# Interface mutations in a minibinder against a tail assembly chaperone protein

The binder covered a largely helical surface of the tail assembly chaperone protein, where aliphatic side chains lay among charged ones, together with a loop near the target's C-terminus. The binder's second helix supplied most of the interface. All structures and binding effects described here were predicted, and none was measured.

Target sequence: MKDTVVINGKDVEVEVTAYTMLIYEDTFKGHSFLRDADRVLVKNLNDVKFGSAVKLLWAAAKTADDTISNFKTWSRDVSIKDAISATDTIIELIVDSLKGDSPKVTATAT

Starting binder, 90 residues: SRRRVEELKRFIRREMPRIVREARTTAEFVGLVLELYRELVKIVRRLRFSREEPEAVIEELLRSKSEAVEFVRSGGVELEGGLEDLSIFQ

Predicted structure:
Amino acid sequence: MKDTVVINGKDVEVEVTAYTMLIYEDTFKGHSFLRDADRVLVKNLNDVKFGSAVKLLWAAAKTADDTISNFKTWSRDVSIKDAISATDTIIELIVDSLKGDSPKVTATAT
Amino acid sequence: SRRRVEELKRFIRREMPRIVREARTTAEFVGLVLELYRELVKIVRRLRFSREEPEAVIEELLRSKSEAVEFVRSGGVELEGGLEDLSIFQ
Repeated sequence: MKDTVVINGKDVEVEVTAYTMLIYEDTFKGHSFLRDADRVLVKNLNDVKFGSAVKLLWAAAKTADDTISNFKTWSRDVSIKDAISATDTIIELIVDSLKGDSPKVTATAT
Repeated sequence: SRRRVEELKRFIRREMPRIVREARTTAEFVGLVLELYRELVKIVRRLRFSREEPEAVIEELLRSKSEAVEFVRSGGVELEGGLEDLSIFQ
């Protein structure tokens, strides 16, 4: 699944596939791609948005464009604000990759 | 308003068992749970904007997820793809 996010005023392609999970877990030893996504969402429930957001973003950007630099170099120029803002898009790509044709979960209790 | 909080708790109590009944694969189950989280993040942000306290909704979500995961792990439903990925919820 592919989309675009805005990082430092520029469009950055992002993609989530099984490859994304492989490069994430190879790059960040001891971390699970899906567990870190779950934890970012739990933190967003508690209005705490720091954590693995930059890591998730990099892995998705690296999947879409293998020519971007390694995490340490690439993340130096990514603002925390932009990484957090991109999180909703990254999670949507993860959800879409996992759930397929299942009925949507929609909150109607507003 | 406590009415909004109670409506959201009822939504969670309806949706989590539905996810359990409708998911066919472990990947699908995980994706539907994450989608429920994503929808609730939007609502919790609205509750805080209107100065309502969302903690009871958050507690209900985490409790309901834990119960659903345990039900699936104990064989309450059959999911294709094995159950190893459910460890992400622990």

Each candidate was compared with the parent sequence, the best design up to that point. Residues belong to the binder unless assigned to the target.

1. Leu34Ile was predicted to be strongly deleterious. Leu34, in the second helix, had rested against target Asp38 and Leu41, whereas the mutant could not be placed reliably on the target. Branching closer to the backbone may have spoiled the fit.

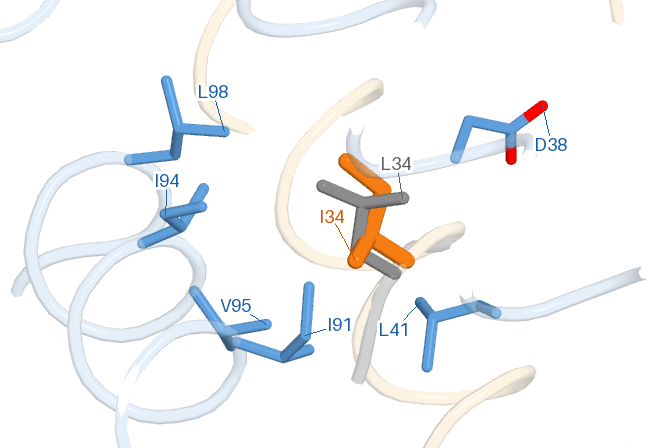
Leu34Ile, with the old side chain in gray, the new one in orange, and target residues including Asp38 and Leu41 in blue. Throughout, dashed lines are the polar contacts of just the one model drawn; the discussion ignores those that don't recur across predictions.

2. Arg38Leu + Ile58Lys was predicted to be beneficial and became the parent sequence. Leu38 gave up arginine's salt bridge to target Glu92 and hydrogen bond to the target Asp88 backbone, but packed against target Leu41, Asp88, Ile91 and Glu92. In the third helix, Lys58 kept the contact with target Leu45 and added target Val42 and Asn46. Lys42 now paired with target Glu92 and Glu55 bonded to target Asn46, although Arg48 lost a hydrogen bond. Broader packing may have helped, but neither mutation was tested alone.

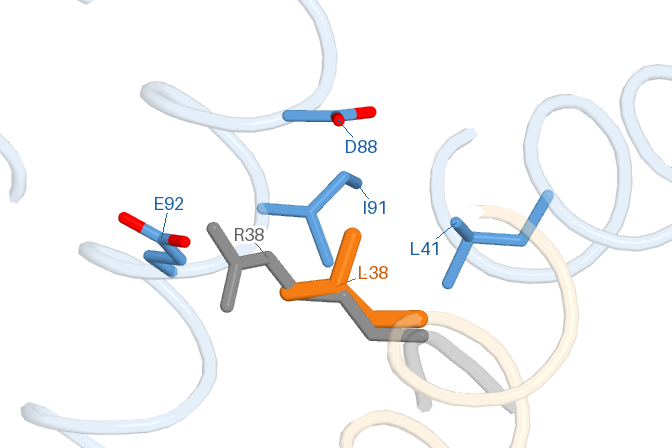
Arg38Leu with target Leu41, Asp88, Ile91 and Glu92.

3. The predicted effect of Ile43Leu was neutral, and the parent sequence was retained. Both side chains reached target Ala107 from the second helix, suggesting little preference for shape at this contact.

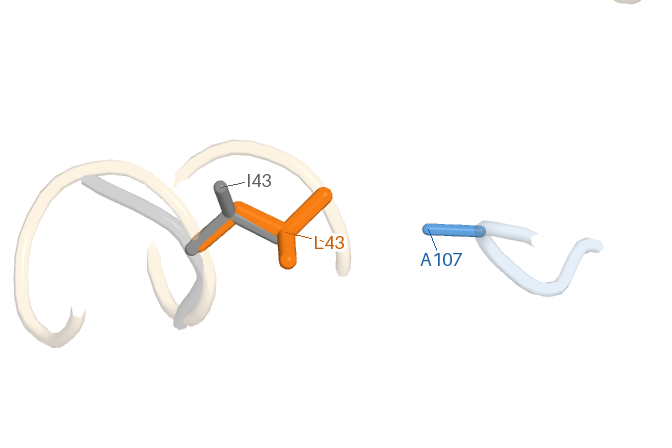
Ile43Leu beside target Ala107.

4. Arg24Lys was also predicted to be neutral and was not kept. Neither residue made a lasting contact with the target from this loop position, and the charge was unchanged.

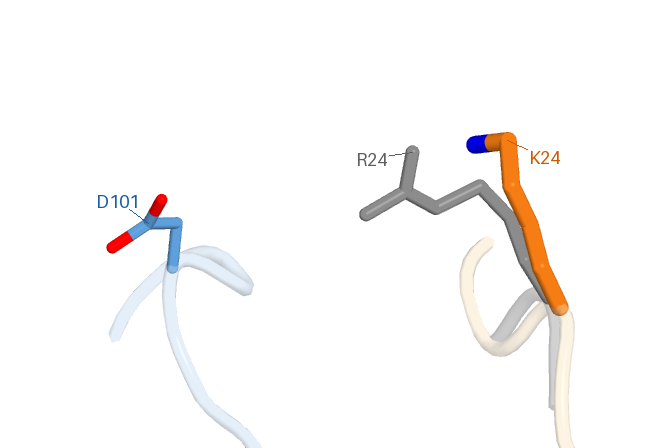
Arg24Lys, shown with target Asp101.

5. For Glu35Asp + Phe89Asp, the prediction was strongly deleterious. In the second helix, the shorter Asp35 kept its contact with target Val95 and salt bridge to target Lys99, but no longer reached target Lys104 or Val105. In the fourth helix, Phe89 had packed against target Asp38, which the like-charged Asp89 only grazed. Ser87 and Ile88 also lost hold of target Arg35. Either mutation could have been responsible.

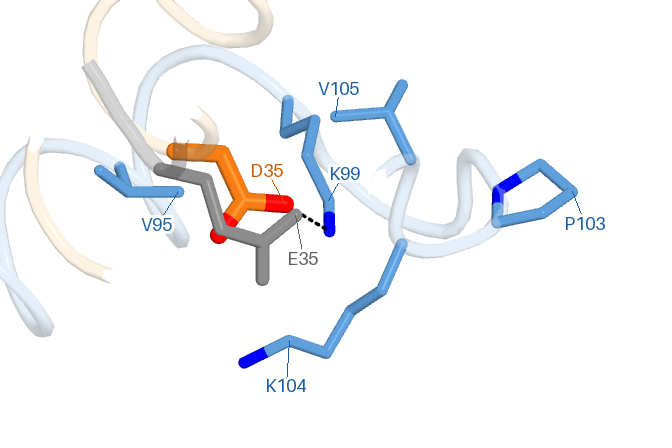
Glu35Asp with target Val95, Lys99, Lys104 and Val105.

6. Phe11Leu + Ile43Glu was predicted to be neutral, leaving the parent sequence unchanged. In the first helix, Leu11 lost phenylalanine's contact with target Thr106, but both mutated positions still touched target Ala107. This end of the interface appeared tolerant of changes in size and charge.

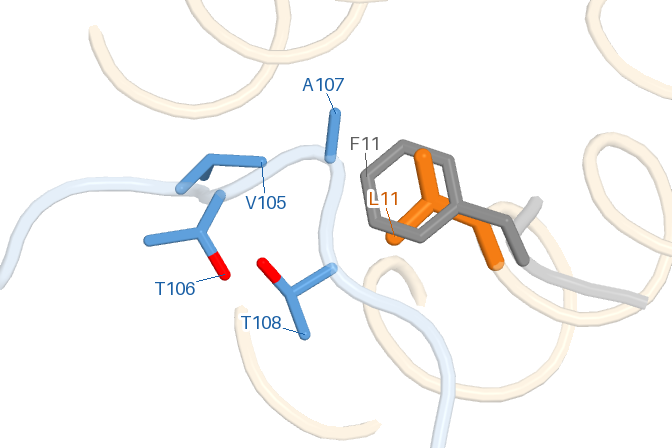
Phe11Leu alongside target Val105 through Thr108.

7. A beneficial effect was predicted for Leu32Ser, which was carried forward. Leu32, in the second helix, had lain against target Lys99 and Ser102; serine instead formed a hydrogen bond to that lysine. Glu28 gained packing against target Ser102, while Glu35 lost packing against target Lys99 but kept the salt bridge. A small hydroxyl side chain probably suited these polar neighbors better than leucine did.

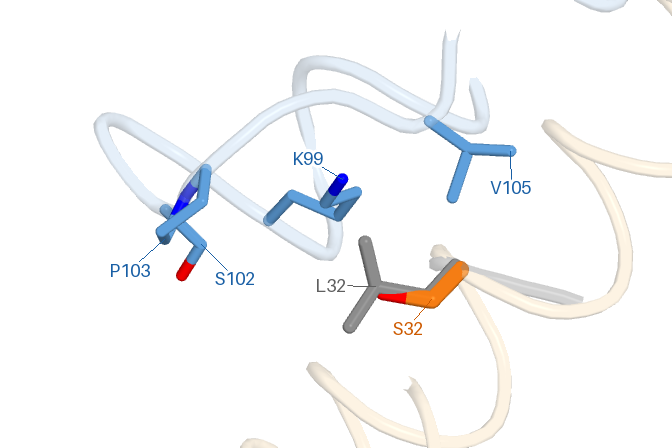
Leu32Ser with target Lys99, Ser102, Pro103 and Val105.

8. Gly31Ile was predicted to be severely deleterious. Gly31, in the second helix, had only brushed target Val95, Leu98 and Lys99, and isoleucine yielded no dependable model of the complex. The absence of a side chain may have let the binder and target helices approach closely.

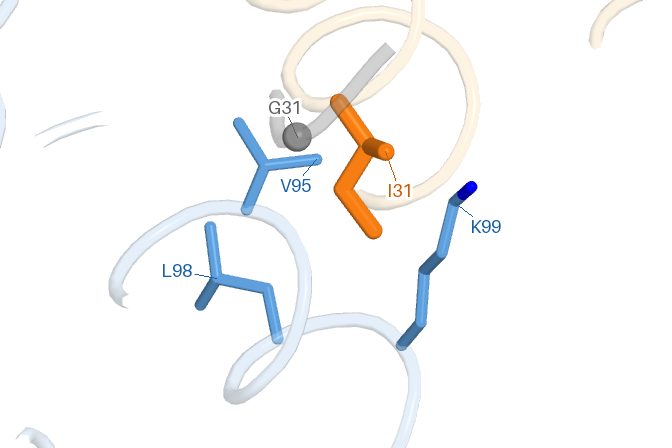
Gly31Ile with target Val95, Leu98 and Lys99.

9. Gly31Val likewise had a strongly deleterious predicted effect. Valine packed against target Leu98 and Lys99, but Phe11 and Ile19 lost their contacts with target Val105 through Ala107. Even this smaller branched side chain seemed to disturb the fit, at the expense of the target loop.

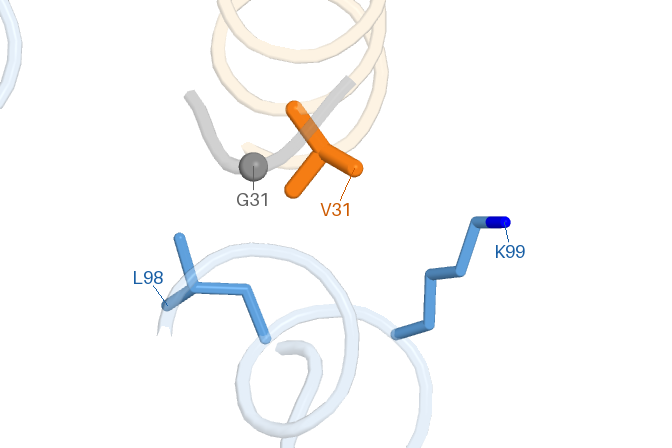
Gly31Val beside target Leu98 and Lys99.

10. Lys65Tyr was predicted to be highly deleterious. Lys65, in the third helix, had formed a salt bridge with target Asp38, whereas tyrosine found no consistent partner. Ser32, Leu34 and Val41 also lost contacts, suggesting that the charge pair helped seat the second helix.

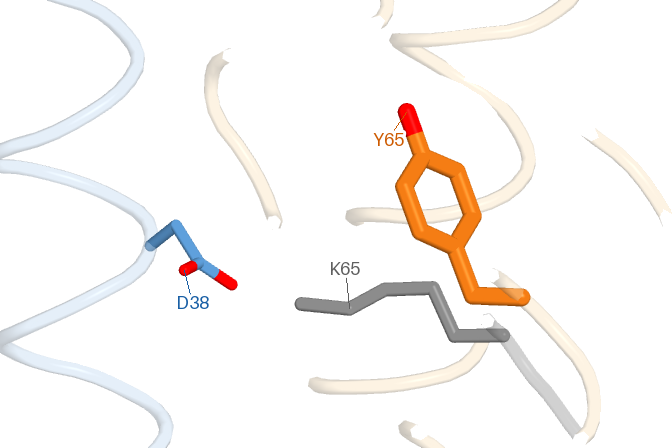
Lys65Tyr with target Asp38.

11. With Lys65His, the prediction was again strongly deleterious. The salt bridge to target Asp38 disappeared, as did contacts made by Ser32, Leu38 and Leu62. Histidine is shorter than lysine and mostly uncharged at neutral pH, so both replacements pointed to a need for a positive charge with sufficient reach.

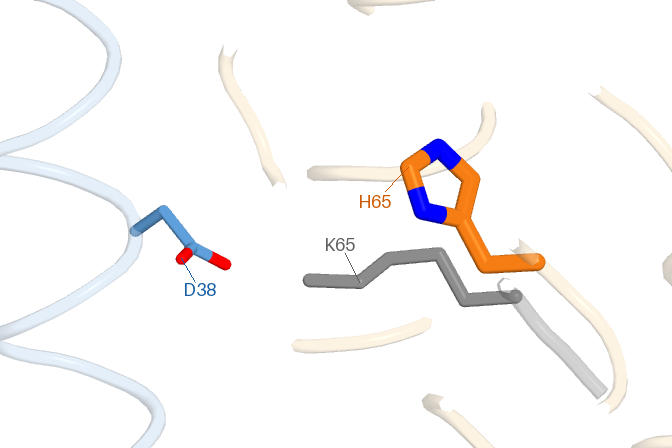
Lys65His with target Asp38.

12. Glu35Phe was predicted to be deleterious. Phenylalanine retained only the packing against target Val95, having no means to form glutamate's salt bridge to target Lys99 or hydrogen bond to the target Val105 backbone. Phe11 and Ile19 also parted from the target loop, which Glu35 may have helped to position.

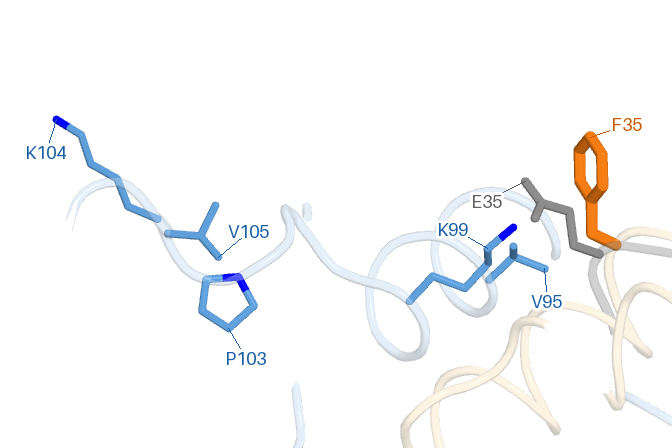
Glu35Phe with target Val95, Lys99, Lys104 and Val105.

13. A deleterious effect was predicted for Leu38Phe + Ile88Met. Phe38 touched the same target residues as leucine had, while Met88, in the fourth helix, left target Leu34 and Arg35 for target Ser32. The salt bridge from Lys42 to target Glu92 was lost, along with hydrogen bonds from binder Ser32 and Ser87. Crowding by the ring and the shift at position 88 were both plausible causes.

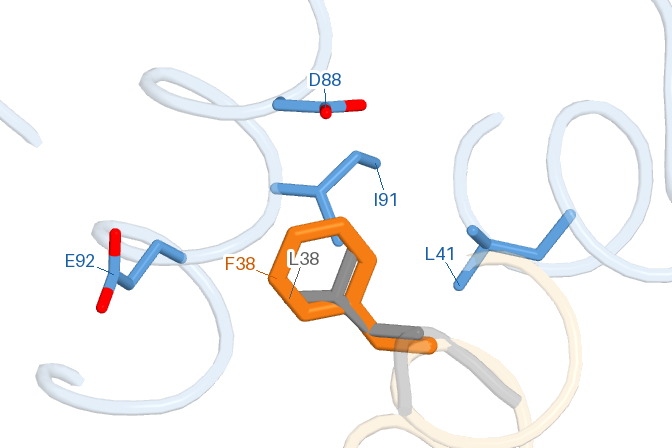
Leu38Phe among target Leu41, Asp88, Ile91 and Glu92.

14. Glu22Gln was predicted to be neutral and was not adopted. Both residues only skimmed target Pro103 from the first helix, so the charge probably mattered little.

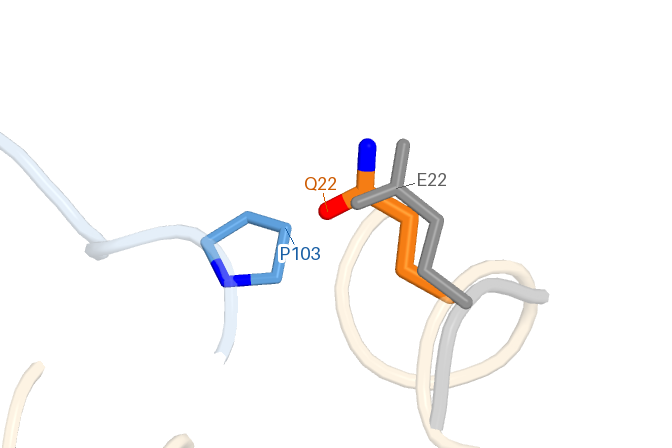
Glu22Gln near target Pro103.

15. Glu22Tyr + Glu35Trp was predicted to be strongly deleterious. Tyr22 had no persistent target contact, and Trp35 kept only target Val95. As with Glu35Phe, the polar bonds at position 35 vanished together with the loop contacts of Phe11 and Ile19. That resemblance implicated tryptophan, although a contribution from tyrosine could not be excluded.

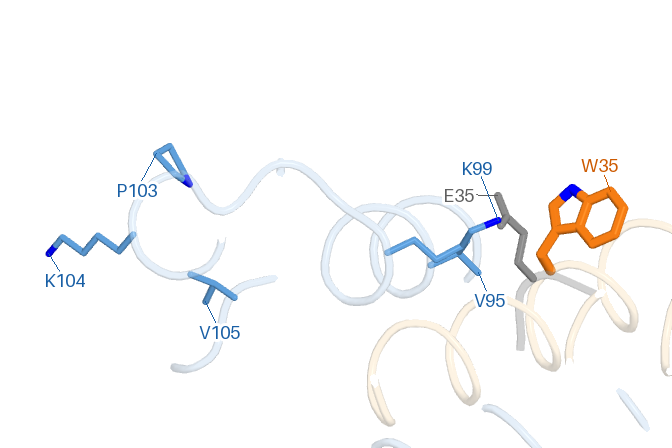
Glu35Trp with target Val95, Lys99, Lys104 and Val105.

16. The prediction for Tyr37Gln was beneficial, and the mutation was kept. Tyr37, in the second helix, had packed against target Leu41 and Val42. Glutamine kept the first of these contacts and added a hydrogen bond to target Asp38, while Val30 gained packing against target Leu98. The flexible amide was probably better placed than the ring to engage the carboxylate.

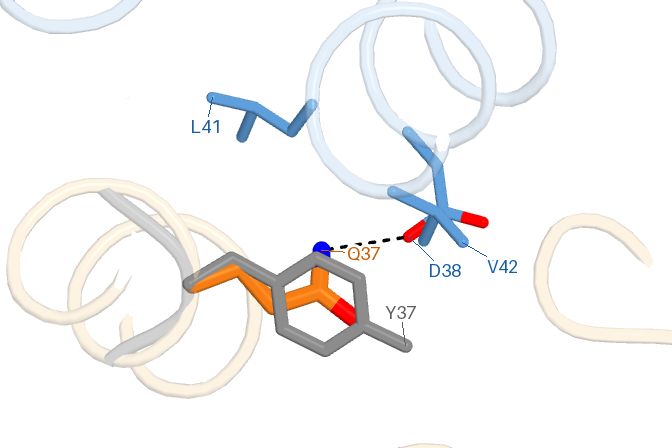
Tyr37Gln with target Asp38, Leu41 and Val42.

Candidate 16 was the best design overall, carrying Leu32Ser + Tyr37Gln + Arg38Leu + Ile58Lys. Together these mutations were predicted to be strongly beneficial relative to the start, and the interface was modelled with confidence.

Final binder: SRRRVEELKRFIRREMPRIVREARTTAEFVGSVLELQLELVKIVRRLRFSREEPEAVKEELLRSKSEAVEFVRSGGVELEGGLEDLSIFQ

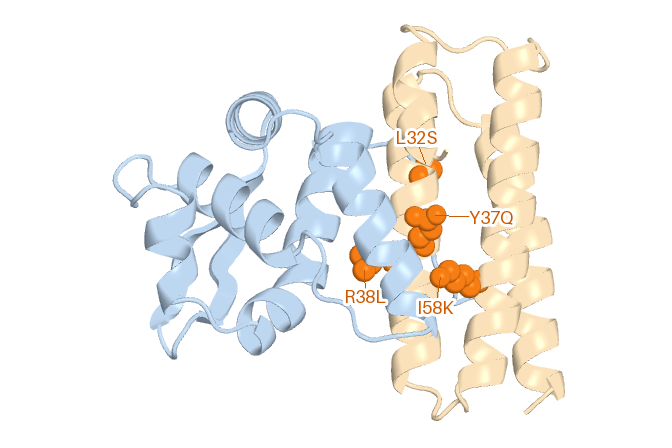
The final complex, with the target in pale blue, the binder in pale orange and side chains that differ from the start as orange spheres.

For this target, the predictions favored a second helix that combined close aliphatic packing with well-placed polar groups. Gly31 appeared to leave room for the target helix, and Leu34 packed against target Asp38 and Leu41. Leu38 and Lys58 extended the packing, though their benefit was seen only as a pair. Target Asp38 was best served by a long, positive side chain at position 65 and an amide at 37, and target Lys99 by a small hydroxyl side chain at 32 and a glutamate at 35 that also reached the target Val105 backbone. Positions 11, 22, 24 and 43 each tolerated at least one change. The predictions argued against bulk at 31, isoleucine at 34, aromatic rings at 35 and loss of the charge at 65. Less certainly, because these changes came in pairs, they disfavored shortening Glu35, enlarging Leu38 and replacing Ile88 or Phe89.